# Interface edits in a nanobody designed against NosL

Target, NosL from Cardiobacterium: MKTLITPLALALLLTACGDDKPTAAAEPVATIPTDARDYFNQMGVSDTGGSKGQVRRSDNGETLWFDSVRTTLTYLRLPETANQPLTAWVSAHDNAAQWLAVNDAWYVHTPEAPQLIGKDDYFPFADKAAAEKFAGEHQGKILRASDISEQELQL

Starting nanobody, numbered sequentially along the chain: DVQLVESGGGLVQAGGSLGLSCAASGTISGENTMGWYRQAPGKQREMVATSLEDILIEYADSAKGRFTISRDNAKNTVYLQMNSLKPEDTAVYYCNYILHKGLEPPEQYWGQGTQVTVSS

Predicted complex (target, then binder):
């Protein structure tokens, strides 16, 4: 009686992780270049208040800069960019040196944003409890990136 | 090259209204951001309103509720309707055109400006 050992245990499932494209781990650029300008409005990224964004192209390693969360998310949602191999980060509101992956951040939206940062924008946090505290202090609501559609970006 | 022609500036009394327009021509192809910026004497140029296509419109706080940006994409023209004008709105208003290049850096163009003067 020949017992056949099935070699199917070698099928290591390199199952897609749910990312649009598997890529090597990209790291955010720690320091915003002094000449960085927002892709859409061409204002100096460091010249305005609020959290900033960066988007990395996987194919060439180039980084695009954004002066707000709103412009960062808008770029990621355009028809010509939405399915491209891009990785993106936003700076944390409570620690500007900390870069958060766009989908990992907790965002606060508050009517008090113009008083706080000079514009209407979202406030990213690494920690949900920090976001909840900030939202309570400023009549804000808490959002994830998936809650911020193209229509939500309009006020 | 893209050329921008502003029109509609002039003198208006406080509380009045004025409409600006800016037509873009030349090698214009693809998605873009059009906007209005202003520069008062002795101040830096500041954003007033921008329109990324028809999908993201942004206003400076000083303009919100009083000014309305709109576009006619068939004519490649952007408009700024300014209501409830104040003397502090006195400035040269510049049209801005930013041609998006997808994954490549954008191209930016400016008009020569149109004077808006709001008297007390």
């Amino acid at each position: 009686m020949k017992t056949l050992i099935t070699p199917l245990a070698l099928a290591l499932l390199l199952t897609a992780c749910g990312d649009d494209k598997p890529t090597a781990a990209a790291e955010p650029v720690a320091t915003i270049p002094t000449d960085a300008r927002d892709y859409f409005n061409q204002m100096g990224v460091s010249d305005t208040g609020g959290s900033k964004g960066q988007v990395r192209r996987s194919d060439n390693g180039e980084t695009l800069w954004f002066d707000s969360v709103r412009t960062t998310l808008t770029y990621l949602r355009l028809p010509e960019t939405a399915n491209q191999p891009l990785t993106a980060w936003v700076s944390a509101h409570d620690n500007a040196a900390q870069w958060l992956a766009v989908n990992d951040a907790w965002y606060v939206h508050t009517p008090e944003a113009p008083q706080l940062i000079g514009k209407d924008d979202y406030f990213p946090f690494a920690d949900k409890a920090a976001a909840e505290k900030f939202a309570g202090e400023h009549q804000g609501k808490i959002l994830r990136a998936s809650d911020i559609s193209e229509q939500e970006l309009q006020l | 090259d893209v050329q921008l022609v502003e029109s509609g500036g002039g003198l208006v009394q406080a509380g009045g209204s004025l409409g600006l327009s800016c037509a873009a021509s030349g090698t214009i192809s693809g998605e873009n951001t059009m906007g209005w910026y202003r520069q008062a004497p002795g101040k830096q140029r500041e954003m007033v309103a921008t329109s990324l296509e028809d999908i993201l419109i942004e206003y400076a706080d000083s303009a919100k509720g009083r000014f309305t940006i709109s576009r006619d994409n068939a004519k490649n023209t952007v408009y700024l309707q300014m209501n409830s004008l104040k003397p502090e709105d006195t400035a040269v208003y510049y049209c801005n055109y930013i041609l998006h290049k997808g994954l490549e850096p954008p191209e930016q163009y400016w008009g020569q400006g149109t004077q808006v003067t709001v008297s007390s």

All structures and rankings were computational predictions of binding, and none was measured.

## Trial 1

Changing binder histidine 100 to aspartate made the design rank worse than the start. In CDR3, His100 had rested against target Tyr39 and Phe40. The variant could not be placed reliably, but a small, charged carboxylate was plausibly a poor partner for these aromatic rings.

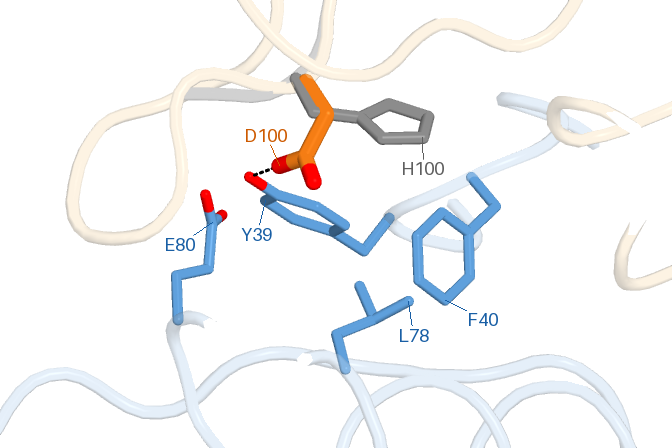
Histidine 100 to aspartate near target Tyr39 and Phe40, with the old side chain gray, the new one orange and target residues blue. Here and below, any dashes link polar atoms that lie close in one sampled model; the description keeps to bonds found in a majority of the models.

## Trial 2

Two CDR3 edits, lysine 101 to glycine and leucine 103 to lysine, together ranked far worse. The backbones of Lys101 and Leu103 had hydrogen-bonded to target Tyr39 and Arg57, respectively, and Leu103 had lain against target Arg57, Gln84 and Leu86. The new binding mode was uncertain. Glycine may have loosened the loop, or Arg57 may have repelled the new lysine.

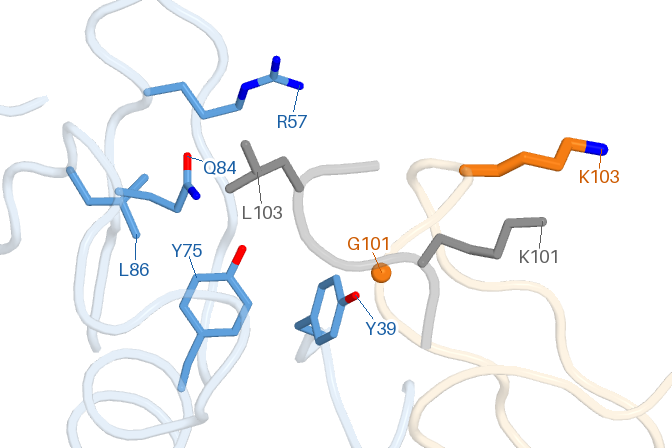
Lysine 101 to glycine and leucine 103 to lysine, superposed on the earlier pose near target Tyr39, Arg57 and Gln84.

## Trial 3

With leucine 56 changed to arginine and lysine 101 to threonine, the design ranked far worse. Leu56 in CDR2 had contacted target Arg70, so arginine risked charge repulsion. Threonine could in principle have kept the backbone bond from Lys101 to target Tyr39, but no dependable structure emerged to show this.

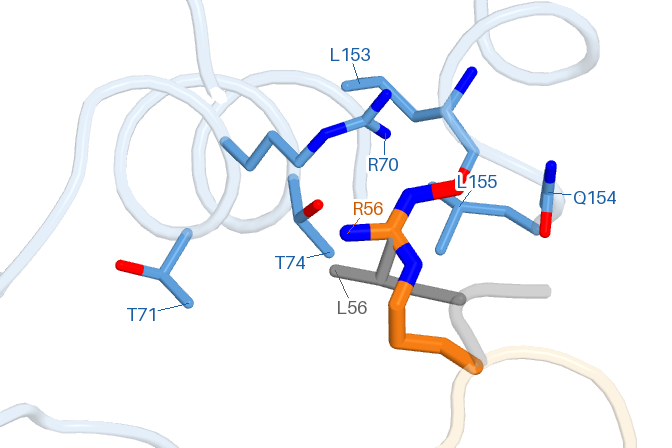
Leucine 56 to arginine near target Arg70, Thr71 and Thr74.

## Trial 4

The CDR3 edit isoleucine 98 to phenylalanine ranked far worse than the incumbent. Ile98 had fitted against target Asn41 and Gln42. The larger, rigid ring may have lacked room there, although its contacts could not be assigned.

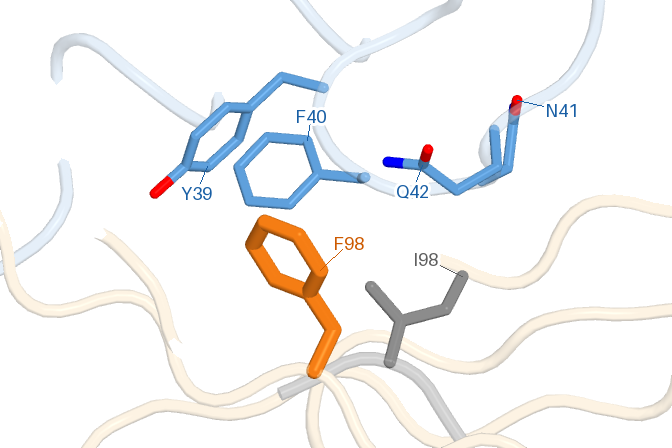
Isoleucine 98 to phenylalanine beside target residues Tyr39 through Gln42.

## Trial 5

Changing glycine 102 to phenylalanine left the ranking about the same, and the edit was not kept. This CDR3 residue retained its backbone hydrogen bonds to target Tyr39 and Tyr75, while the ring added contact with both and with target Phe40, Leu78, Glu80 and Thr81. Binder Leu103 lost touch with target Leu86. The site evidently had room for a large nonpolar group, but the extra contact brought no clear gain.

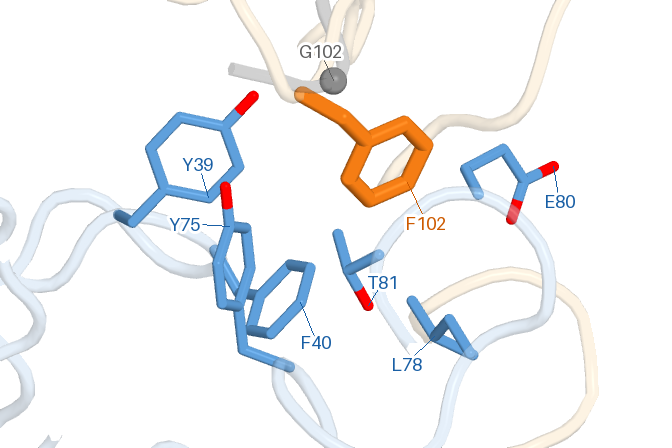
Glycine 102 to phenylalanine among target Tyr39, Phe40, Tyr75 and Leu78.

## Trial 6

Glycine 102 to valine, combined with glutamate 104 to arginine, ranked far worse. Glu104 in CDR3 had formed a salt bridge with target Arg57, which the charge reversal could have turned into repulsion. Valine, branched close to the backbone, might also have strained the loop at Gly102. The modelled complex was too uncertain to confirm either explanation.

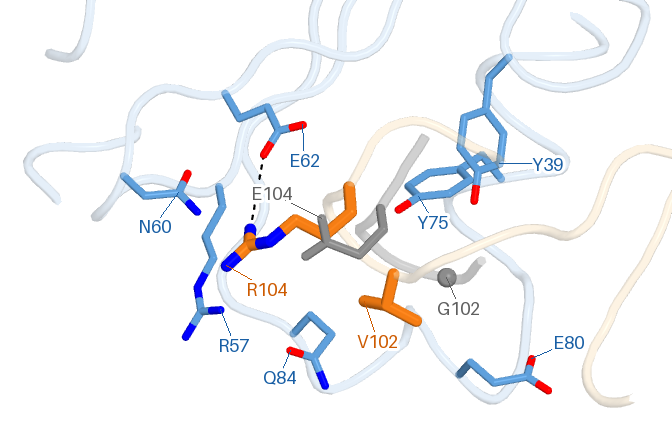
Glycine 102 to valine and glutamate 104 to arginine near target Tyr39, Arg57 and Tyr75.

## Trial 7

The variant carrying leucine 56 to threonine and histidine 100 to tryptophan ranked worse. Its position on the target was unresolved. Threonine offered less nonpolar surface to target Arg70, and tryptophan may have been too bulky for the space His100 had occupied beside target Tyr39 and Phe40.

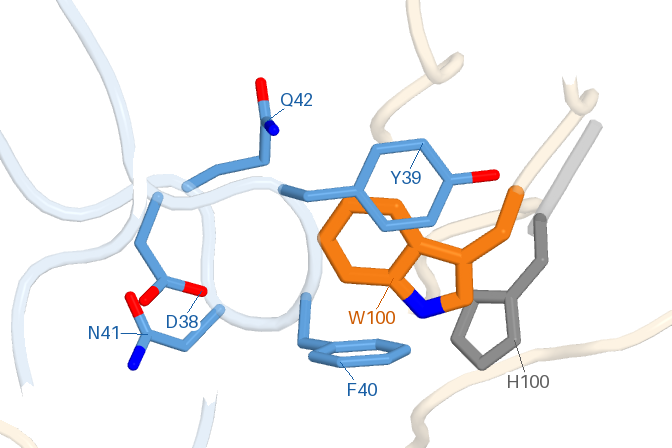
Histidine 100 to tryptophan, superposed on the earlier pose near target Tyr39 and Phe40.

## Trial 8

Aspartate 54 to serine and isoleucine 55 to leucine ranked roughly level with the incumbent, which stayed in place. Both original CDR2 residues had only grazed the target, around Gln154. Ser54 made no lasting contact, Leu55 settled against Gln154, and binder Leu103 lost target Leu86. These positions appeared peripheral.

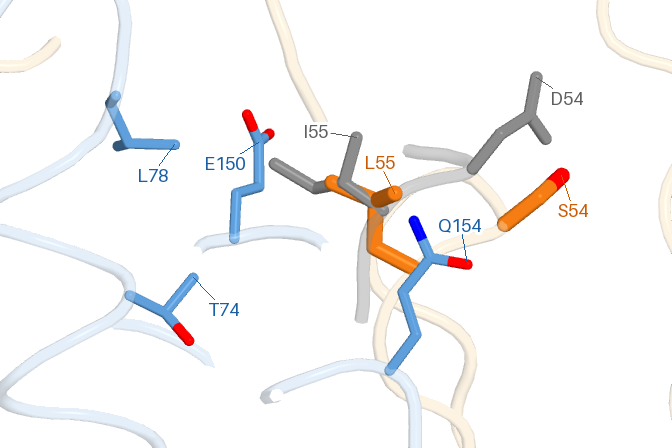
Aspartate 54 to serine and isoleucine 55 to leucine near target Thr74 and Gln154.

## Trial 9

Editing glutamate 31 to proline and leucine 103 to methionine gave a design that ranked worse. Glu31 in CDR1 had sat close to the like charge of target Glu80, yet this variant without it had no well-defined placement. Proline may have distorted CDR1, or flexible methionine may have fitted less well against target Arg57, Gln84 and Leu86.

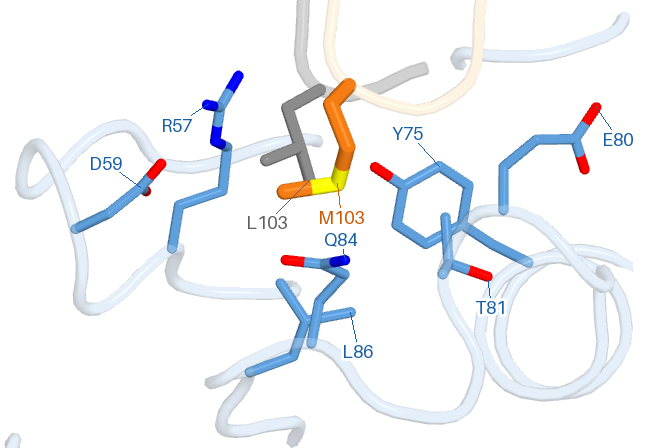
Leucine 103 to methionine near target Arg57, Gln84 and Leu86.

## Trial 10

Glutamate 58 to aspartate together with proline 106 to alanine ranked far worse. Glu58 in CDR2 had only brushed target Asn41, whereas Pro106 in CDR3 had leaned on target Tyr39. Losing proline's ring and rigidity was a plausible cause, but the edits were not separated and the new contacts were unclear.

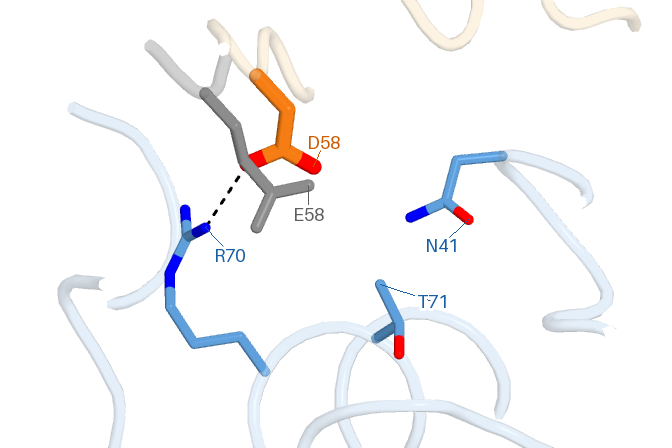
Glutamate 58 to aspartate near target Asn41, Arg70 and Thr71.

## Trial 11

When glycine 102 was changed to aspartate, the design ranked far worse. No trustworthy structure showed whether the backbone bonds to target Tyr39 and Tyr75 survived. Since phenylalanine had been tolerated here, charge was a likelier problem than size, with the carboxylate facing a largely nonpolar site next to target Glu80.

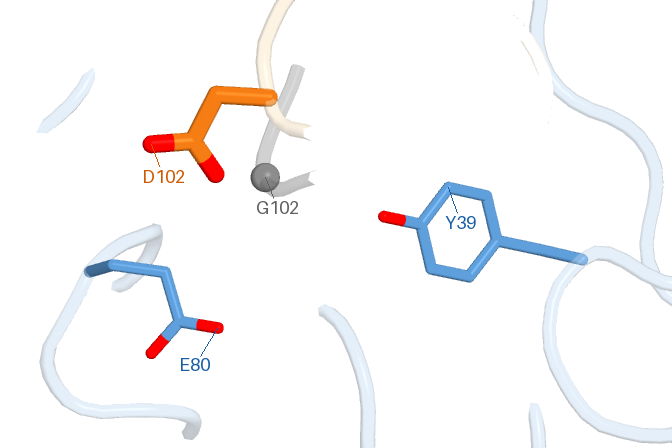
Glycine 102 to aspartate, superposed on the earlier pose near target Tyr39 and Glu80.

## Trial 12

Glutamate 31 to histidine and leucine 56 to aspartate together ranked better, and this variant replaced the start as the incumbent. His31 removed the like charge near target Glu80 and touched target Leu78. Where Leu56 had met target Arg70, Asp56 hydrogen-bonded to target Asn41 and contacted Thr71, though it lay near the target's acidic Asp67.

Elsewhere, binder Tyr37 and Ile98 lost contacts with Asn41, and binder Lys101 lost its bond to target Tyr39. Charge relief, the new hydrogen bond or both may have outweighed these losses.

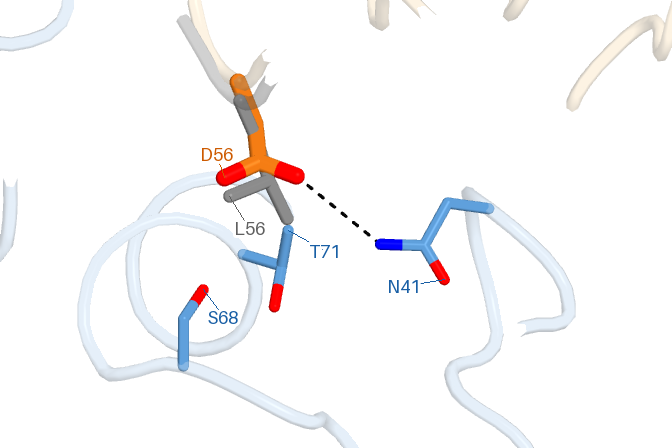
Leucine 56 to aspartate, with the designs superposed near target Asn41, Ser68 and Thr71.

## Trial 13

With leucine 103 changed to serine and glutamate 104 to leucine, the design ranked worse than the new incumbent. Leu103 had bonded through its backbone to target Arg57 and lain against Arg57 and Gln84. Ser103 scarcely reached Arg57, although binder Gly102 picked up a backbone bond to it. Position 104 only skimmed target Tyr39 before and after, so the lost leucine contacts seemed the likelier cause.

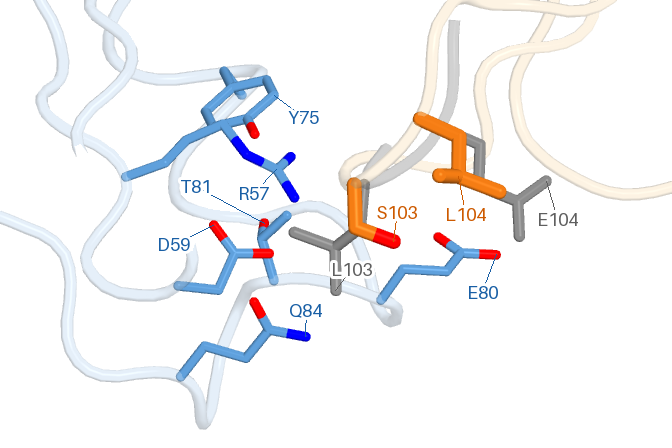
Leucine 103 to serine and glutamate 104 to leucine near target Arg57, Thr81 and Gln84.

## Trial 14

The pair threonine 33 to isoleucine and threonine 50 to histidine ranked far worse. Thr33 in CDR1 had hydrogen-bonded to the backbone of target Phe40, which isoleucine's side chain could not do. Thr50 in CDR2 had lightly touched target Asn41, where histidine may have caused crowding. The variant's own contacts remained undetermined.

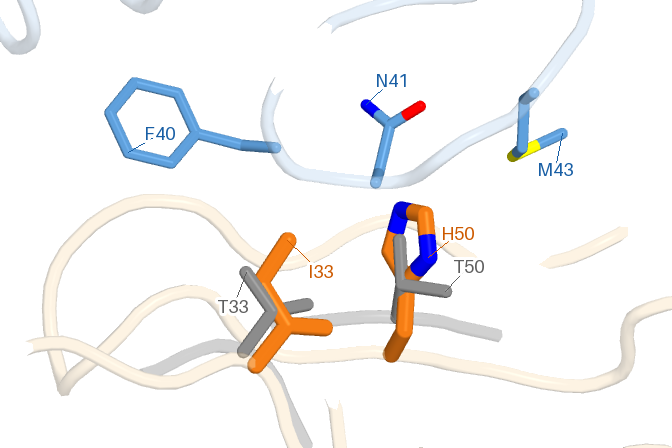
Threonine 33 to isoleucine and threonine 50 to histidine near target Phe40, Asn41 and Met43.

## Trial 15

Changing glutamate 58 to arginine and glycine 102 to leucine produced a design that ranked better and became the incumbent. Glu58 had formed a salt bridge with target Lys119 while lying near target Asp67. Arg58 reversed this arrangement, bridging to Asp67 and hydrogen-bonding to target Ser68 while sitting against the like-charged Lys119.

Leu102 kept the backbone bonds to target Tyr39 and Tyr75 and filled space beside target Phe40, Tyr75, Leu78 and Glu80. Binder His31 also gained a hydrogen bond to Glu80, while binder Leu103 no longer rested against target Arg57. Either edit could have contributed.

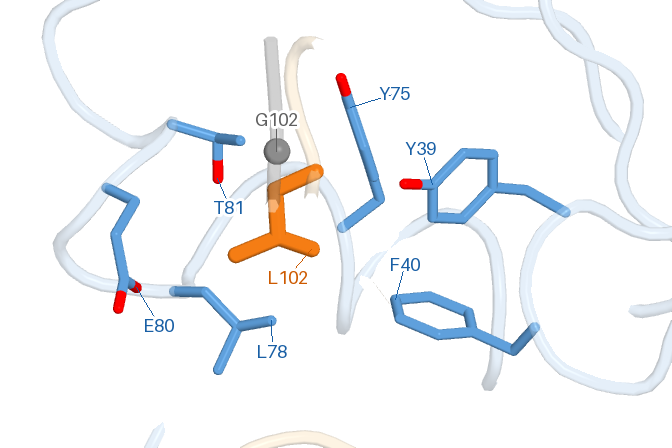
Glycine 102 to leucine among target Phe40, Tyr75, Leu78 and Glu80.

## Trial 16

The CDR2 edit leucine 52 to phenylalanine ranked better and was carried forward. Phe52 preserved the contact with target Phe40 and also reached target Thr74, suggesting that the ring covered this surface more fully. Binder Thr50, Asp56 and Arg58 gained interactions with target Asn41 as binder Ile98 lost its own, and binder Ile55 let go of target Arg70 and Leu155.

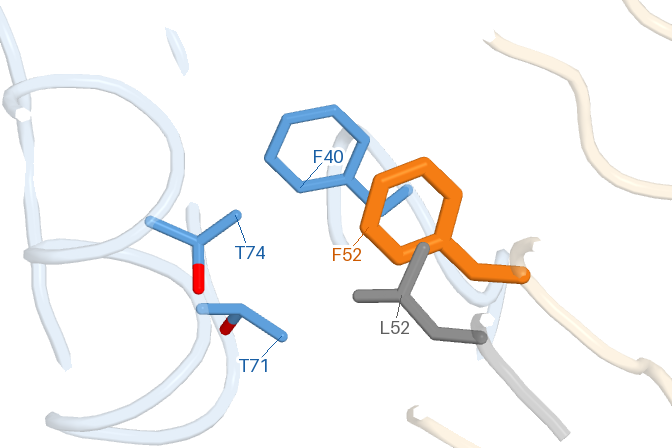
Leucine 52 to phenylalanine near target Phe40, Thr71 and Thr74.

## Trial 17

Phenylalanine 52 to leucine, paired with histidine 100 to methionine, ranked far worse. The contact with target Thr74 disappeared, as did the recent gains around target Asn41. Met100 still lay against target Tyr39 and Phe40, so its contacts revealed no defect, although the size of the drop suggested a cost beyond undoing the previous edit.

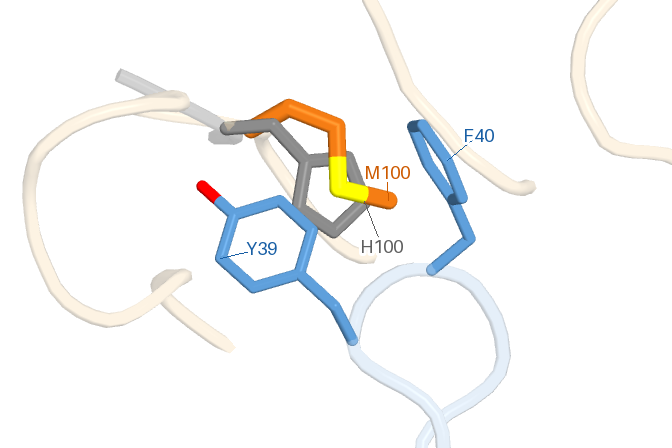
Histidine 100 to methionine beside target Tyr39 and Phe40.

## Trial 18

After histidine 31 was changed to arginine and arginine 58 to aspartate, the design ranked far worse. Arg31 kept contact with target Leu78 and formed a salt bridge with target Glu80. Asp58 hydrogen-bonded to target Asn41 but gave up the bridge to target Asp67 and the contact with target Met43, while binder Thr50 and Asp56 lost their bonds to Asn41. These losses pointed to position 58, though neither edit was tried alone.

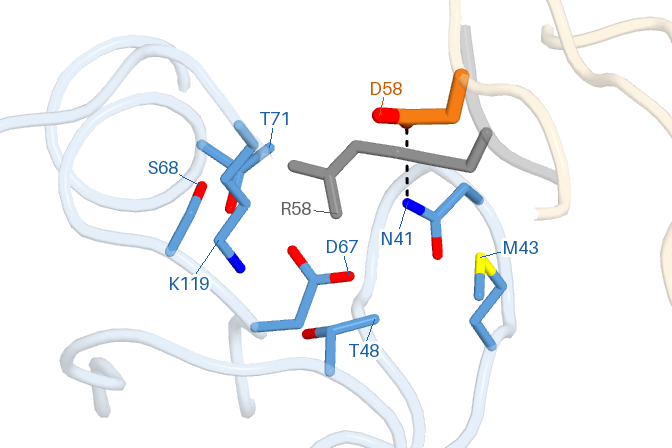
Arginine 58 to aspartate near target Asn41, Met43, Asp67 and Lys119.

## Best design and predicted preferences

The design from trial 16 was best overall, ranking far better than the start with a confidently predicted interface. It carried glutamate 31 to histidine, leucine 52 to phenylalanine, leucine 56 to aspartate, glutamate 58 to arginine and glycine 102 to leucine.

Final nanobody: DVQLVESGGGLVQAGGSLGLSCAASGTISGHNTMGWYRQAPGKQREMVATSFEDIDIRYADSAKGRFTISRDNAKNTVYLQMNSLKPEDTAVYYCNYILHKLLEPPEQYWGQGTQVTVSS

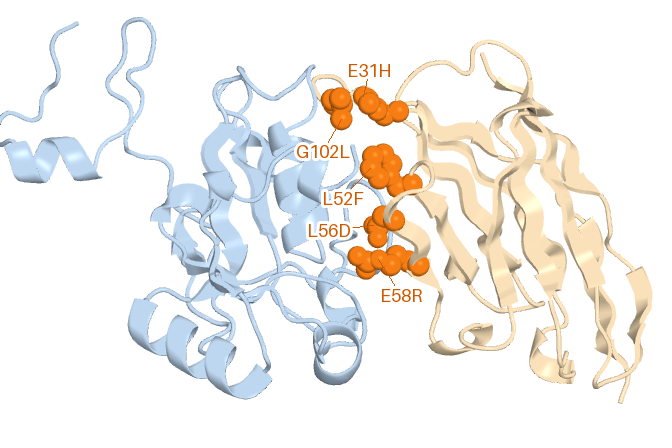
The final complex, with the target pale blue, the binder pale orange and side chains that differ from the start as orange spheres.

The predictions favored a binder that enclosed the target loop from Tyr39 to Met43. Binder Phe52 and His100 set rings against its aromatic part, while the small polar Thr33, Thr50 and Asp56 hydrogen-bonded to target Phe40 or Asn41. Only Phe52 was isolated as an improvement. Paired edits supported a long cation at binder position 58 facing target Asp67, and histidine rather than an acid at position 31 near target Glu80. In CDR3, the favored design had leucines at 102 and 103, their backbones bonded to target Tyr39, Tyr75 and Arg57.

The predictions disfavored aspartate at binder positions 100 and 102 and phenylalanine in place of Ile98. Less directly, paired edits argued against aspartate at 58, polar or charged replacements for Leu103, larger residues at Thr33 and Thr50, and the loss of Lys101 or Pro106.